# Fitting a nanobody to an Acinetobacter LprI-like domain

How does a binder hold a surface where acids, bases and nonpolar side chains lie close together? Covering a nonpolar group releases water favorably, but burying a charge is costly without a partner. That is the problem posed by this mostly helical site on a lysozyme inhibitor LprI-like N-terminal domain-containing protein from Acinetobacter.

Target sequence: MMKKSLLILTLAMSSEIYAAQICAKSANSFEATECLDKEVKRLRTELNTIYKKVYKQTEARKELDTAQKSWSNYKDQQCGDFVSVDSGYSPSTMIFNLDCQVTLLKQRIEFLKSL

Starting nanobody: QVQLVESGGGPVEAGGSLRLSCAASGRTSEIKAIAWFRQAPGKEREFLSVLYVKFGFTSIADSVKGRFTMSRDPAKITVYLQMNGLKPEDTAVYYCAALTSFGTFFDLEEEDIGDWGQGTQVTVSS

Computed backbone of the complex, before any changes:
């Protein structure tokens, strides 16, 4: 987000907040779920791109692969299994699942970019 | 692993109906959802529908909404695809698929799929 001057930096921070609120204009929970679903797909593509870049650059490919598999399993347990039980398998389960995935995907992408 | 067996395909006249079945076996407790896809000759595999087993959510692709419905047998890990008002363009191999990880809920992609069935042919004549 560092592009030009300190005055533009404030707008760049708003851009990151905009990404977190990309689905805020949804008219109802069904539209919010569809919007979050598309965001998860977009972030999975972004993760795959940065993962491949890191994979090619590192000598620690086996360790990276193991870490990524463990992270993927953690995501499924936290966003899938935990959220499903915690929400009582309600209709809101999908929104909570997808919101959880967006959060973890963004965190994983940012970490891999820092490598 | 999860094994999936489709049945109920075959020839049908335009305007007719078919009901496809998908029977799951193996490590069925790991199944989060069961989905239907189809592949027409020379085309990519197309998402049709998904049912999330425990909370009963279903999603149907726009291309078949209103004609196709998905249901399950709650006593078994068996799901059905009811296909009404069949058209020649519905001619394809129909696959059932199992998700053992959470992916997305609408317009599933093949990367979301853990296990595929062998497919069943549906042929709709004019």
């Amino acid at each position: 987000m560092m592009k030009k001057s300190l005055l533009i930096l404030t707008l760049a921070m708003s851009s990151e907040i905009y990404a977190a609120q990309i689905c805020a204009k949804s008219a109802n929970s069904f539209e919010a779920t569809e919007c979050l679903d598309k965001e998860v797909k977009r972030l999975r593509t972004e993760l795959n791109t940065i993962y491949k870049k890191v994979y090619k650059q590192t000598e620690a490919r086996k360790e990276l692969d193991t870490a990524q598999k463990s992270w993927s399993n953690y995501k499924d347990q936290q966003c899938g299994d935990f959220v499903s039980v915690d929400s009582g398998y309600s209709p809101s389960t999908m929104i909570f699942n997808l919101d959880c995935q967006v959060t973890l995907l963004k965190q994983r992408i940012e970490f891999l970019k820092s490598l | 692993q999860v094994q999936l067996v489709e049945s109920g395909g075959g020839p049908v006249e335009a305007g007719g109906s078919l009901r496809l079945s998908c029977a799951a076996s193996g490590r069925t407790s790991e199944i989060k959802a069961i989905a239907w896809f189809r592949q027409a000759p020379g085309k990519e595999r197309e998402f049709l529908s998904v049912l999330y087993v425990k909370f009963g959510f279903t999603s149907i692709a726009d291309s078949v909404k209103g004609r196709f419905t998905m249901s399950r047998d709650p006593a078994k890990i068996t799901v059905y695809l009811q296909m009404n008002g069949l058209k020649p363009e519905d001619t394809a191999v129909y696959y059932c698929a199992a998700l053992t990880s959470f992916g997305t809920f609408f317009d599933l992609e093949e990367e979301d799929i853990g296990d595929w069935g062998q497919g069943t042919q549906v042929t709709v004549s004019s």

Numbering runs sequentially along each chain, without an antibody scheme. All structures are computed, and each mutation's effect is inferred from a modelled interface rather than measured. Each variant is compared with the parent sequence, the best design up to that point.

## F106Q

Does F106Q help or hurt predicted binding? It hurts badly, and the parent sequence stays. The binder's Phe106, in CDR3, lies against the target's Phe30, Thr33, Glu34 and Asp37, while its backbone hydrogen-bonds to Asp37 and Lys41. With glutamine, no reliable binding arrangement emerges. A polar amide is probably a poor substitute for a broad ring on this helical surface.

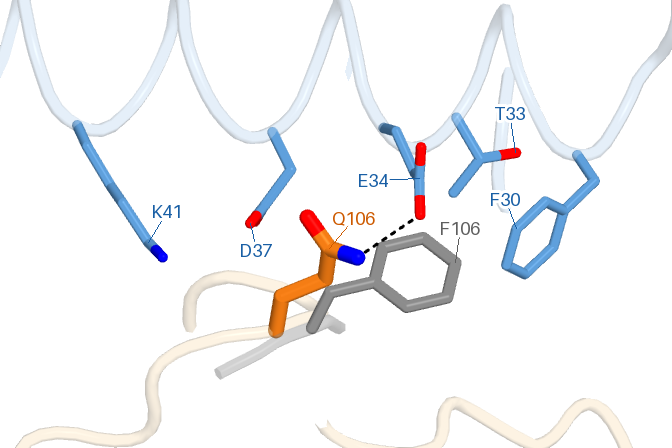
F106Q beside the target's Phe30, Thr33, Glu34, Asp37 and Lys41, with the old side chain gray, the new one orange and target residues blue. These views use one predicted model apiece and draw its polar contacts as dashes; only those that persist from model to model count as bonds in the text.

## F102Y and G103Q

Do F102Y and G103Q together give the target a stronger partner? Yes, a much stronger one by prediction, and both CDR3 mutations are carried forward. The binder's Tyr102 keeps the old ring's contact with the target's Gly80 and also reaches Ser84. Gln103 retains glycine's backbone hydrogen bond to the target's Gln101, and in later models its side chain bonds to Asp76. Either mutation, or both, could account for the gain.

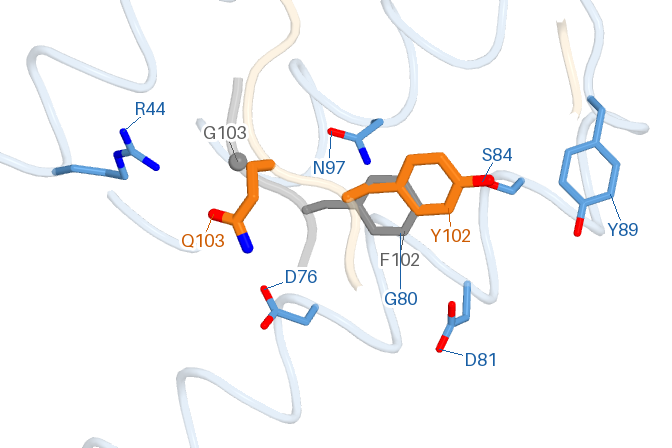
F102Y and G103Q among target residues including Asp76, Gly80 and Ser84.

## D112S

Does D112S make this nanobody a better binder? No, a far worse one in the model, so it is discarded. The binder's Asp112, in CDR3, forms a salt bridge with the target's Arg44. Serine is uncharged, and the variant cannot be placed on the target with confidence, suggesting that this charge pair helps anchor the loop.

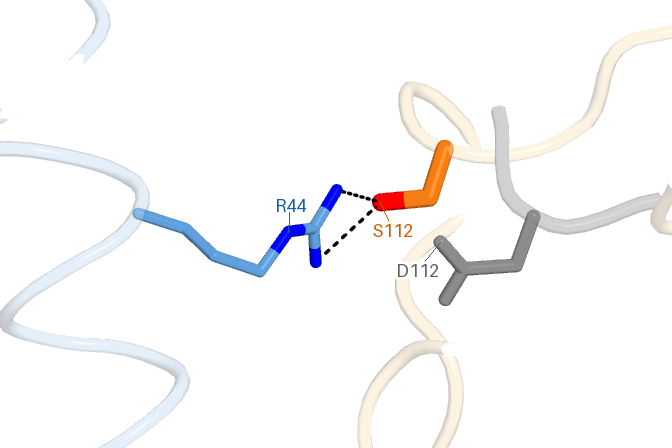
D112S near the target's Arg44.

## E109L

If the E109L variant were made, would it lose grip on the target? No, its grip is expected to tighten, and it becomes the parent sequence. The binder's residue 109, in CDR3, only grazes the target's Arg44, whether it is glutamate or leucine. The contacts do not explain the improvement.

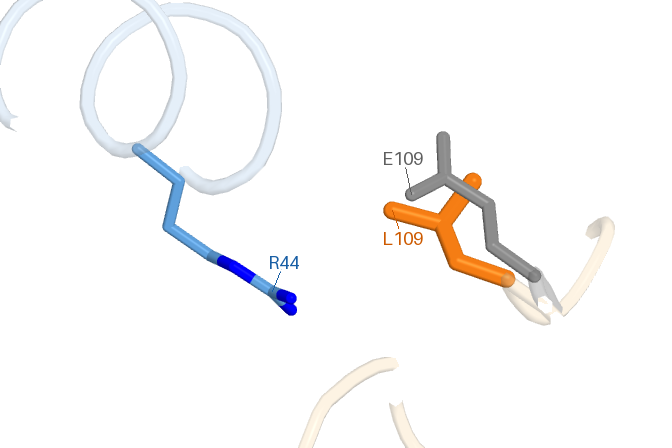
E109L near the target's Arg44.

## F55K

How should F55K rank against the parent sequence in predicted binding? Far below it, so phenylalanine stays. The binder's Phe55, in CDR2, rests on the target's Tyr89 and Met94. Lysine keeps only the Tyr89 contact and brings a charge to a largely nonpolar patch, which probably makes it costly to bury.

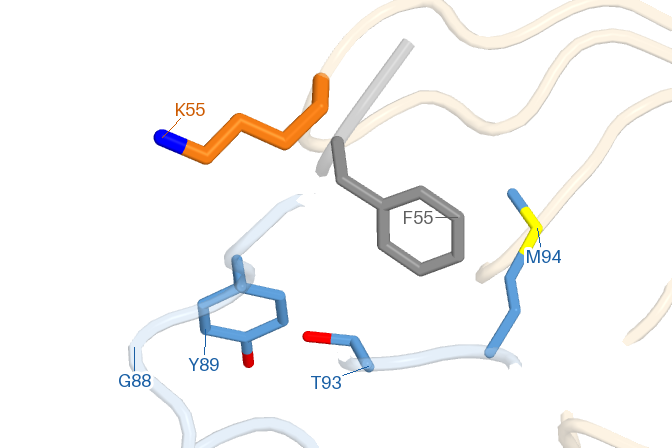
F55K beside the target's Gly88, Tyr89, Thr93 and Met94.

## Y102E and F106L

What are Y102E and F106L expected to do to binding strength? Weaken it greatly, and neither is kept. The binder's Glu102 gives up tyrosine's packing on the target's Gly80, instead hydrogen-bonding to Asn97 and, through the backbone, Gln101. Leu106 touches the same residues as phenylalanine, but its backbone bond moves from the target's Lys41 to Asp37. The binder's Asp107 gains a salt bridge with Lys41. The new polar contacts apparently cannot compensate for losing the rings, though the blame cannot be divided.

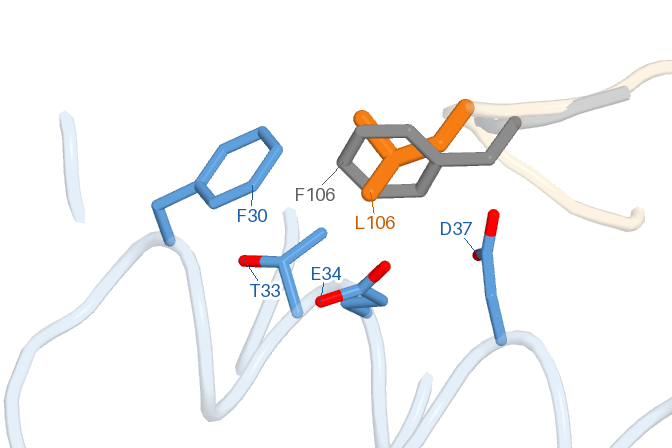
F106L against the target's Phe30, Thr33, Glu34 and Asp37.

## L99I and Q103S

Do L99I and Q103S help or hurt? They sharply hurt predicted binding and are dropped. In CDR3, the binder's Leu99 has no consistent target contact, whereas Gln103 hydrogen-bonds to the target's Asp76 and Gln101. The variant yields no trustworthy complex. Serine may be too short to reach Asp76, but isoleucine could also disturb the base of the loop.

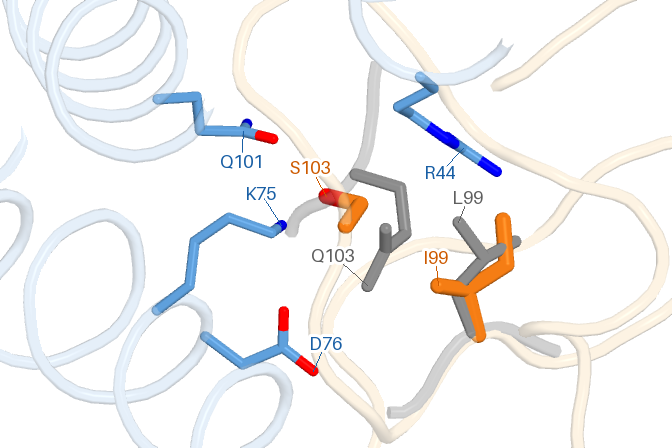
L99I and Q103S laid onto the earlier design's pose, with the target's Arg44, Lys75, Asp76 and Gln101.

## D107G

Does D107G offer the target a stronger partner? No, the prediction is a weaker one, and aspartate stays. The binder's residue 107, in CDR3, makes a backbone hydrogen bond to the target's Lys41 in both designs, so no lost contact explains the decline. Glycine may loosen the loop, or the negative charge near Lys41 may be missed.

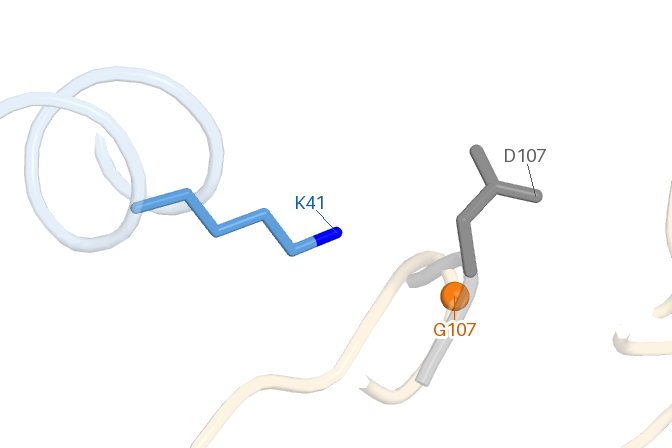
D107G near the target's Lys41.

## F105Y and F106V

Do F105Y and F106V make a better binder? No, a much worse one as modelled, and both are set aside. In CDR3, the binder's Tyr105 keeps phenylalanine's packing on the target's Met94, Asn97 and Leu98, and its backbone bond to Asp37. The smaller Val106 loses the target's Phe30 and Thr33, and trades its backbone bond from Lys41 to Asp37. The binder's Leu109 now touches Lys41. Reduced coverage at 106 is a plausible cause, although the added hydroxyl at 105 may also cost something.

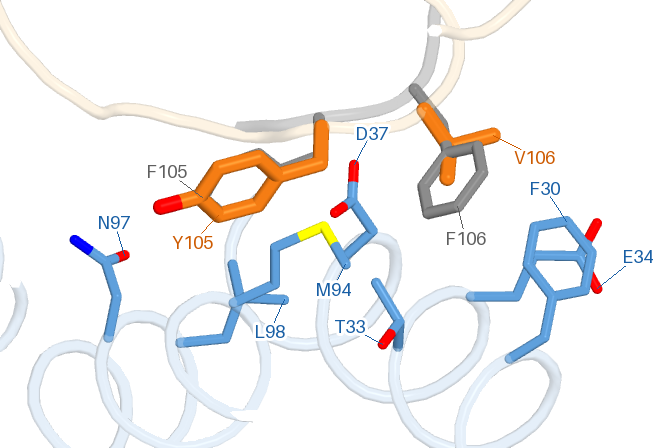
F105Y and F106V with target residues including Phe30, Thr33, Met94 and Leu98.

## Q103P and F105Y

Would a variant with Q103P and F105Y lose its grip? Yes, it is predicted to loosen greatly, so the parent sequence stands. The model finds no dependable placement, leaving the contacts of both binder residues uncertain. Proline constrains the backbone and lacks both a backbone NH and the amide that reaches the target's Asp76. Tyrosine's share of the loss is again unknown.

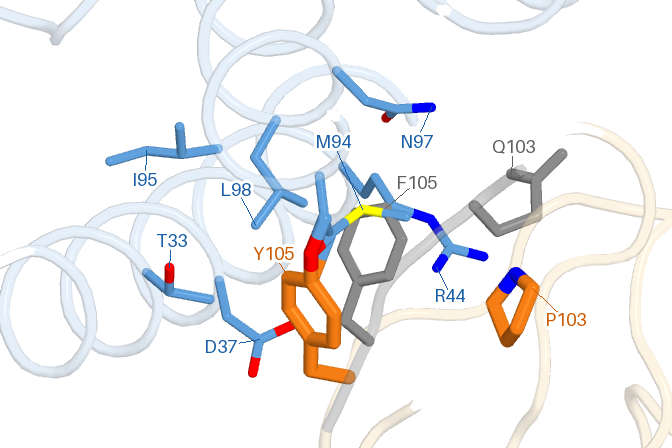
Q103P and F105Y with target residues including Asp37, Arg44, Met94 and Leu98.

## Q103S

Where does Q103S alone rank in predicted binding? Far below the parent sequence, which keeps glutamine. The binder's Ser103 holds the backbone bond to the target's Gln101 but loses the bond to Asp76. Nearby, the binder's Tyr102 picks up packing and a backbone bond with Asp76, while Asp107 gains a salt bridge to the target's Lys41 and Phe106 loses its bond there. Glutamine's reach seems to matter, and this mutation causes a large drop even without L99I.

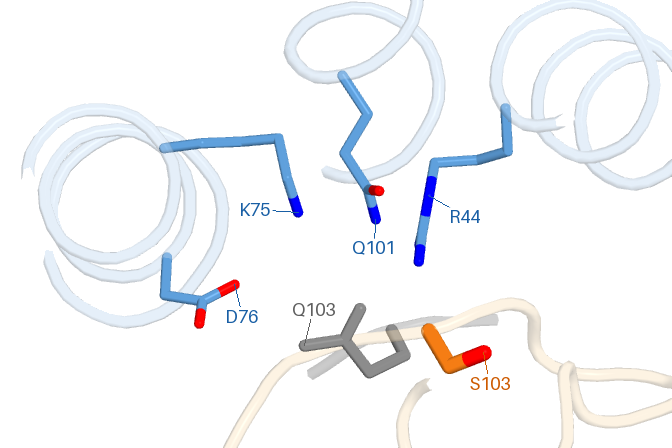
Q103S near the target's Arg44, Lys75, Asp76 and Gln101.

## F55L

What is F55L likely to do to binding strength? Strengthen it, according to the model, and it joins the parent sequence. The binder's Leu55 stays on the target's Tyr89 and touches Thr93 in place of Met94. Since lysine also leaves Met94 yet fares badly, the difference probably lies in leucine's uncharged, branched side chain fitting against Tyr89 and Thr93.

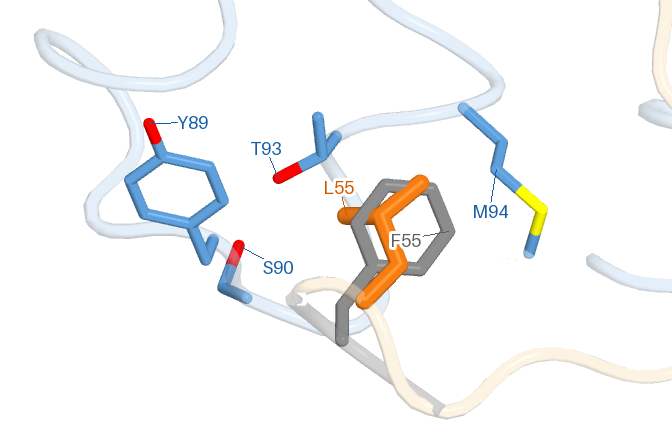
F55L beside the target's Tyr89, Ser90, Thr93 and Met94.

## F57L

Does F57L help or hurt? It hurts predicted binding and is not retained. The binder's residue 57, in CDR2, contacts the target's Met94 with either side chain. Elsewhere, the binder's Thr104 gains contact with the target's Val40, and Tyr102 loses Ser84. An aromatic face may suit methionine's polarizable sulfur better than leucine does.

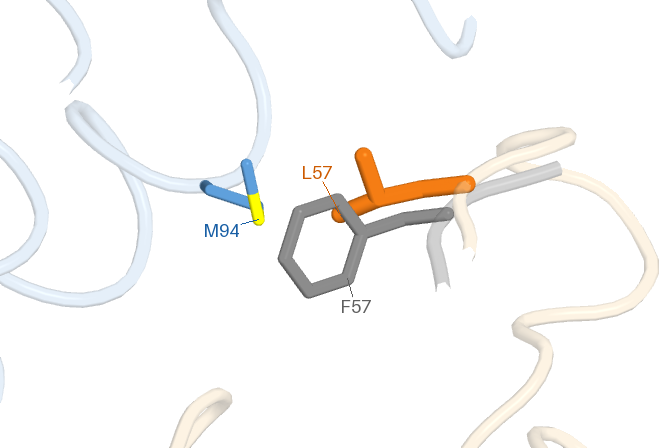
F57L against the target's Met94.

## E111S

Does E111S give the target a stronger partner than the parent sequence? No, a weaker one is predicted, and glutamate stays. The binder's Glu111, in CDR3, forms a salt bridge with the target's Arg44, while serine makes no lasting contact. The binder's Gln103 switches from the target's Asp76 to Arg44, Tyr102 leaves Ser84, and Thr104 meets Val40. Losing the charge pair likely drives the decline, which is milder than with D112S.

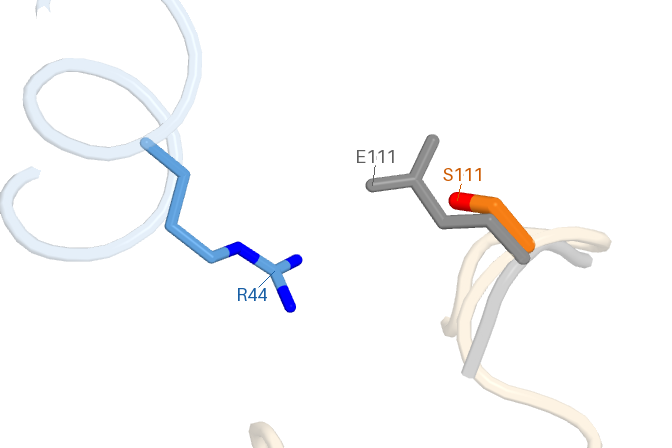
E111S near the target's Arg44.

## Q103Y

Does Q103Y make the nanobody a better binder? No, its computed binding is far worse, and it is rejected. The binder's Tyr103 keeps the backbone bond to the target's Gln101 but lies against Arg44 instead of bonding to Asp76. The binder's Tyr102 again loses Ser84 as Thr104 gains Val40. Together with the serine result, this suggests that the position needs glutamine's flexible amide, which extra bulk cannot replace.

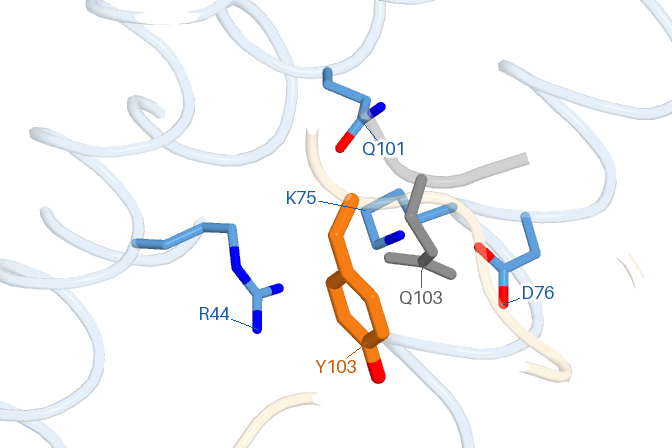
Q103Y near the target's Arg44, Lys75, Asp76 and Gln101.

## The resulting design

The best design carries F55L, F102Y, G103Q and E109L. Its interface is modelled with confidence, and its predicted binding is far better than that of the starting nanobody.

Final sequence: QVQLVESGGGPVEAGGSLRLSCAASGRTSEIKAIAWFRQAPGKEREFLSVLYVKLGFTSIADSVKGRFTMSRDPAKITVYLQMNGLKPEDTAVYYCAALTSYQTFFDLLEEDIGDWGQGTQVTVSS

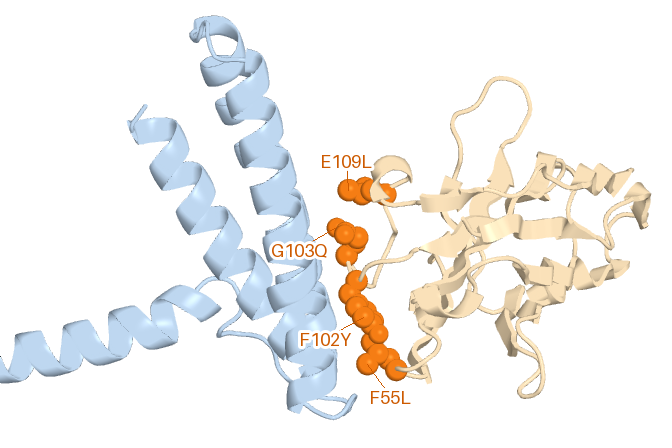
The final complex, with the target pale blue, the binder pale orange and side chains that differ from the start as orange spheres.

## What does this target want from a binder?

The predictions favor a CDR3 that combines aromatic packing with well-placed polar groups. On the binder, that means Phe106 over the target's Phe30 and Thr33, and Tyr102 paired with Gln103 to reach the target's Gly80, Ser84 and Asp76. The binder's Phe105 covers the target's Met94 and Leu98, though it is never varied alone. The acidic Asp112 and Glu111 pair with the target's Arg44, and Asp107 is preferred to glycine beside the target's Lys41. Leucine is favored over glutamate at binder position 109 for unclear reasons.

In CDR2, the predictions favor nonpolar side chains, with Leu55 against the target's Tyr89 and Thr93, and Phe57 on its Met94. They disfavor lysine at binder position 55, leucine at 57, glutamine at 106, serine or tyrosine at 103, and removing either acid that pairs with the target's Arg44.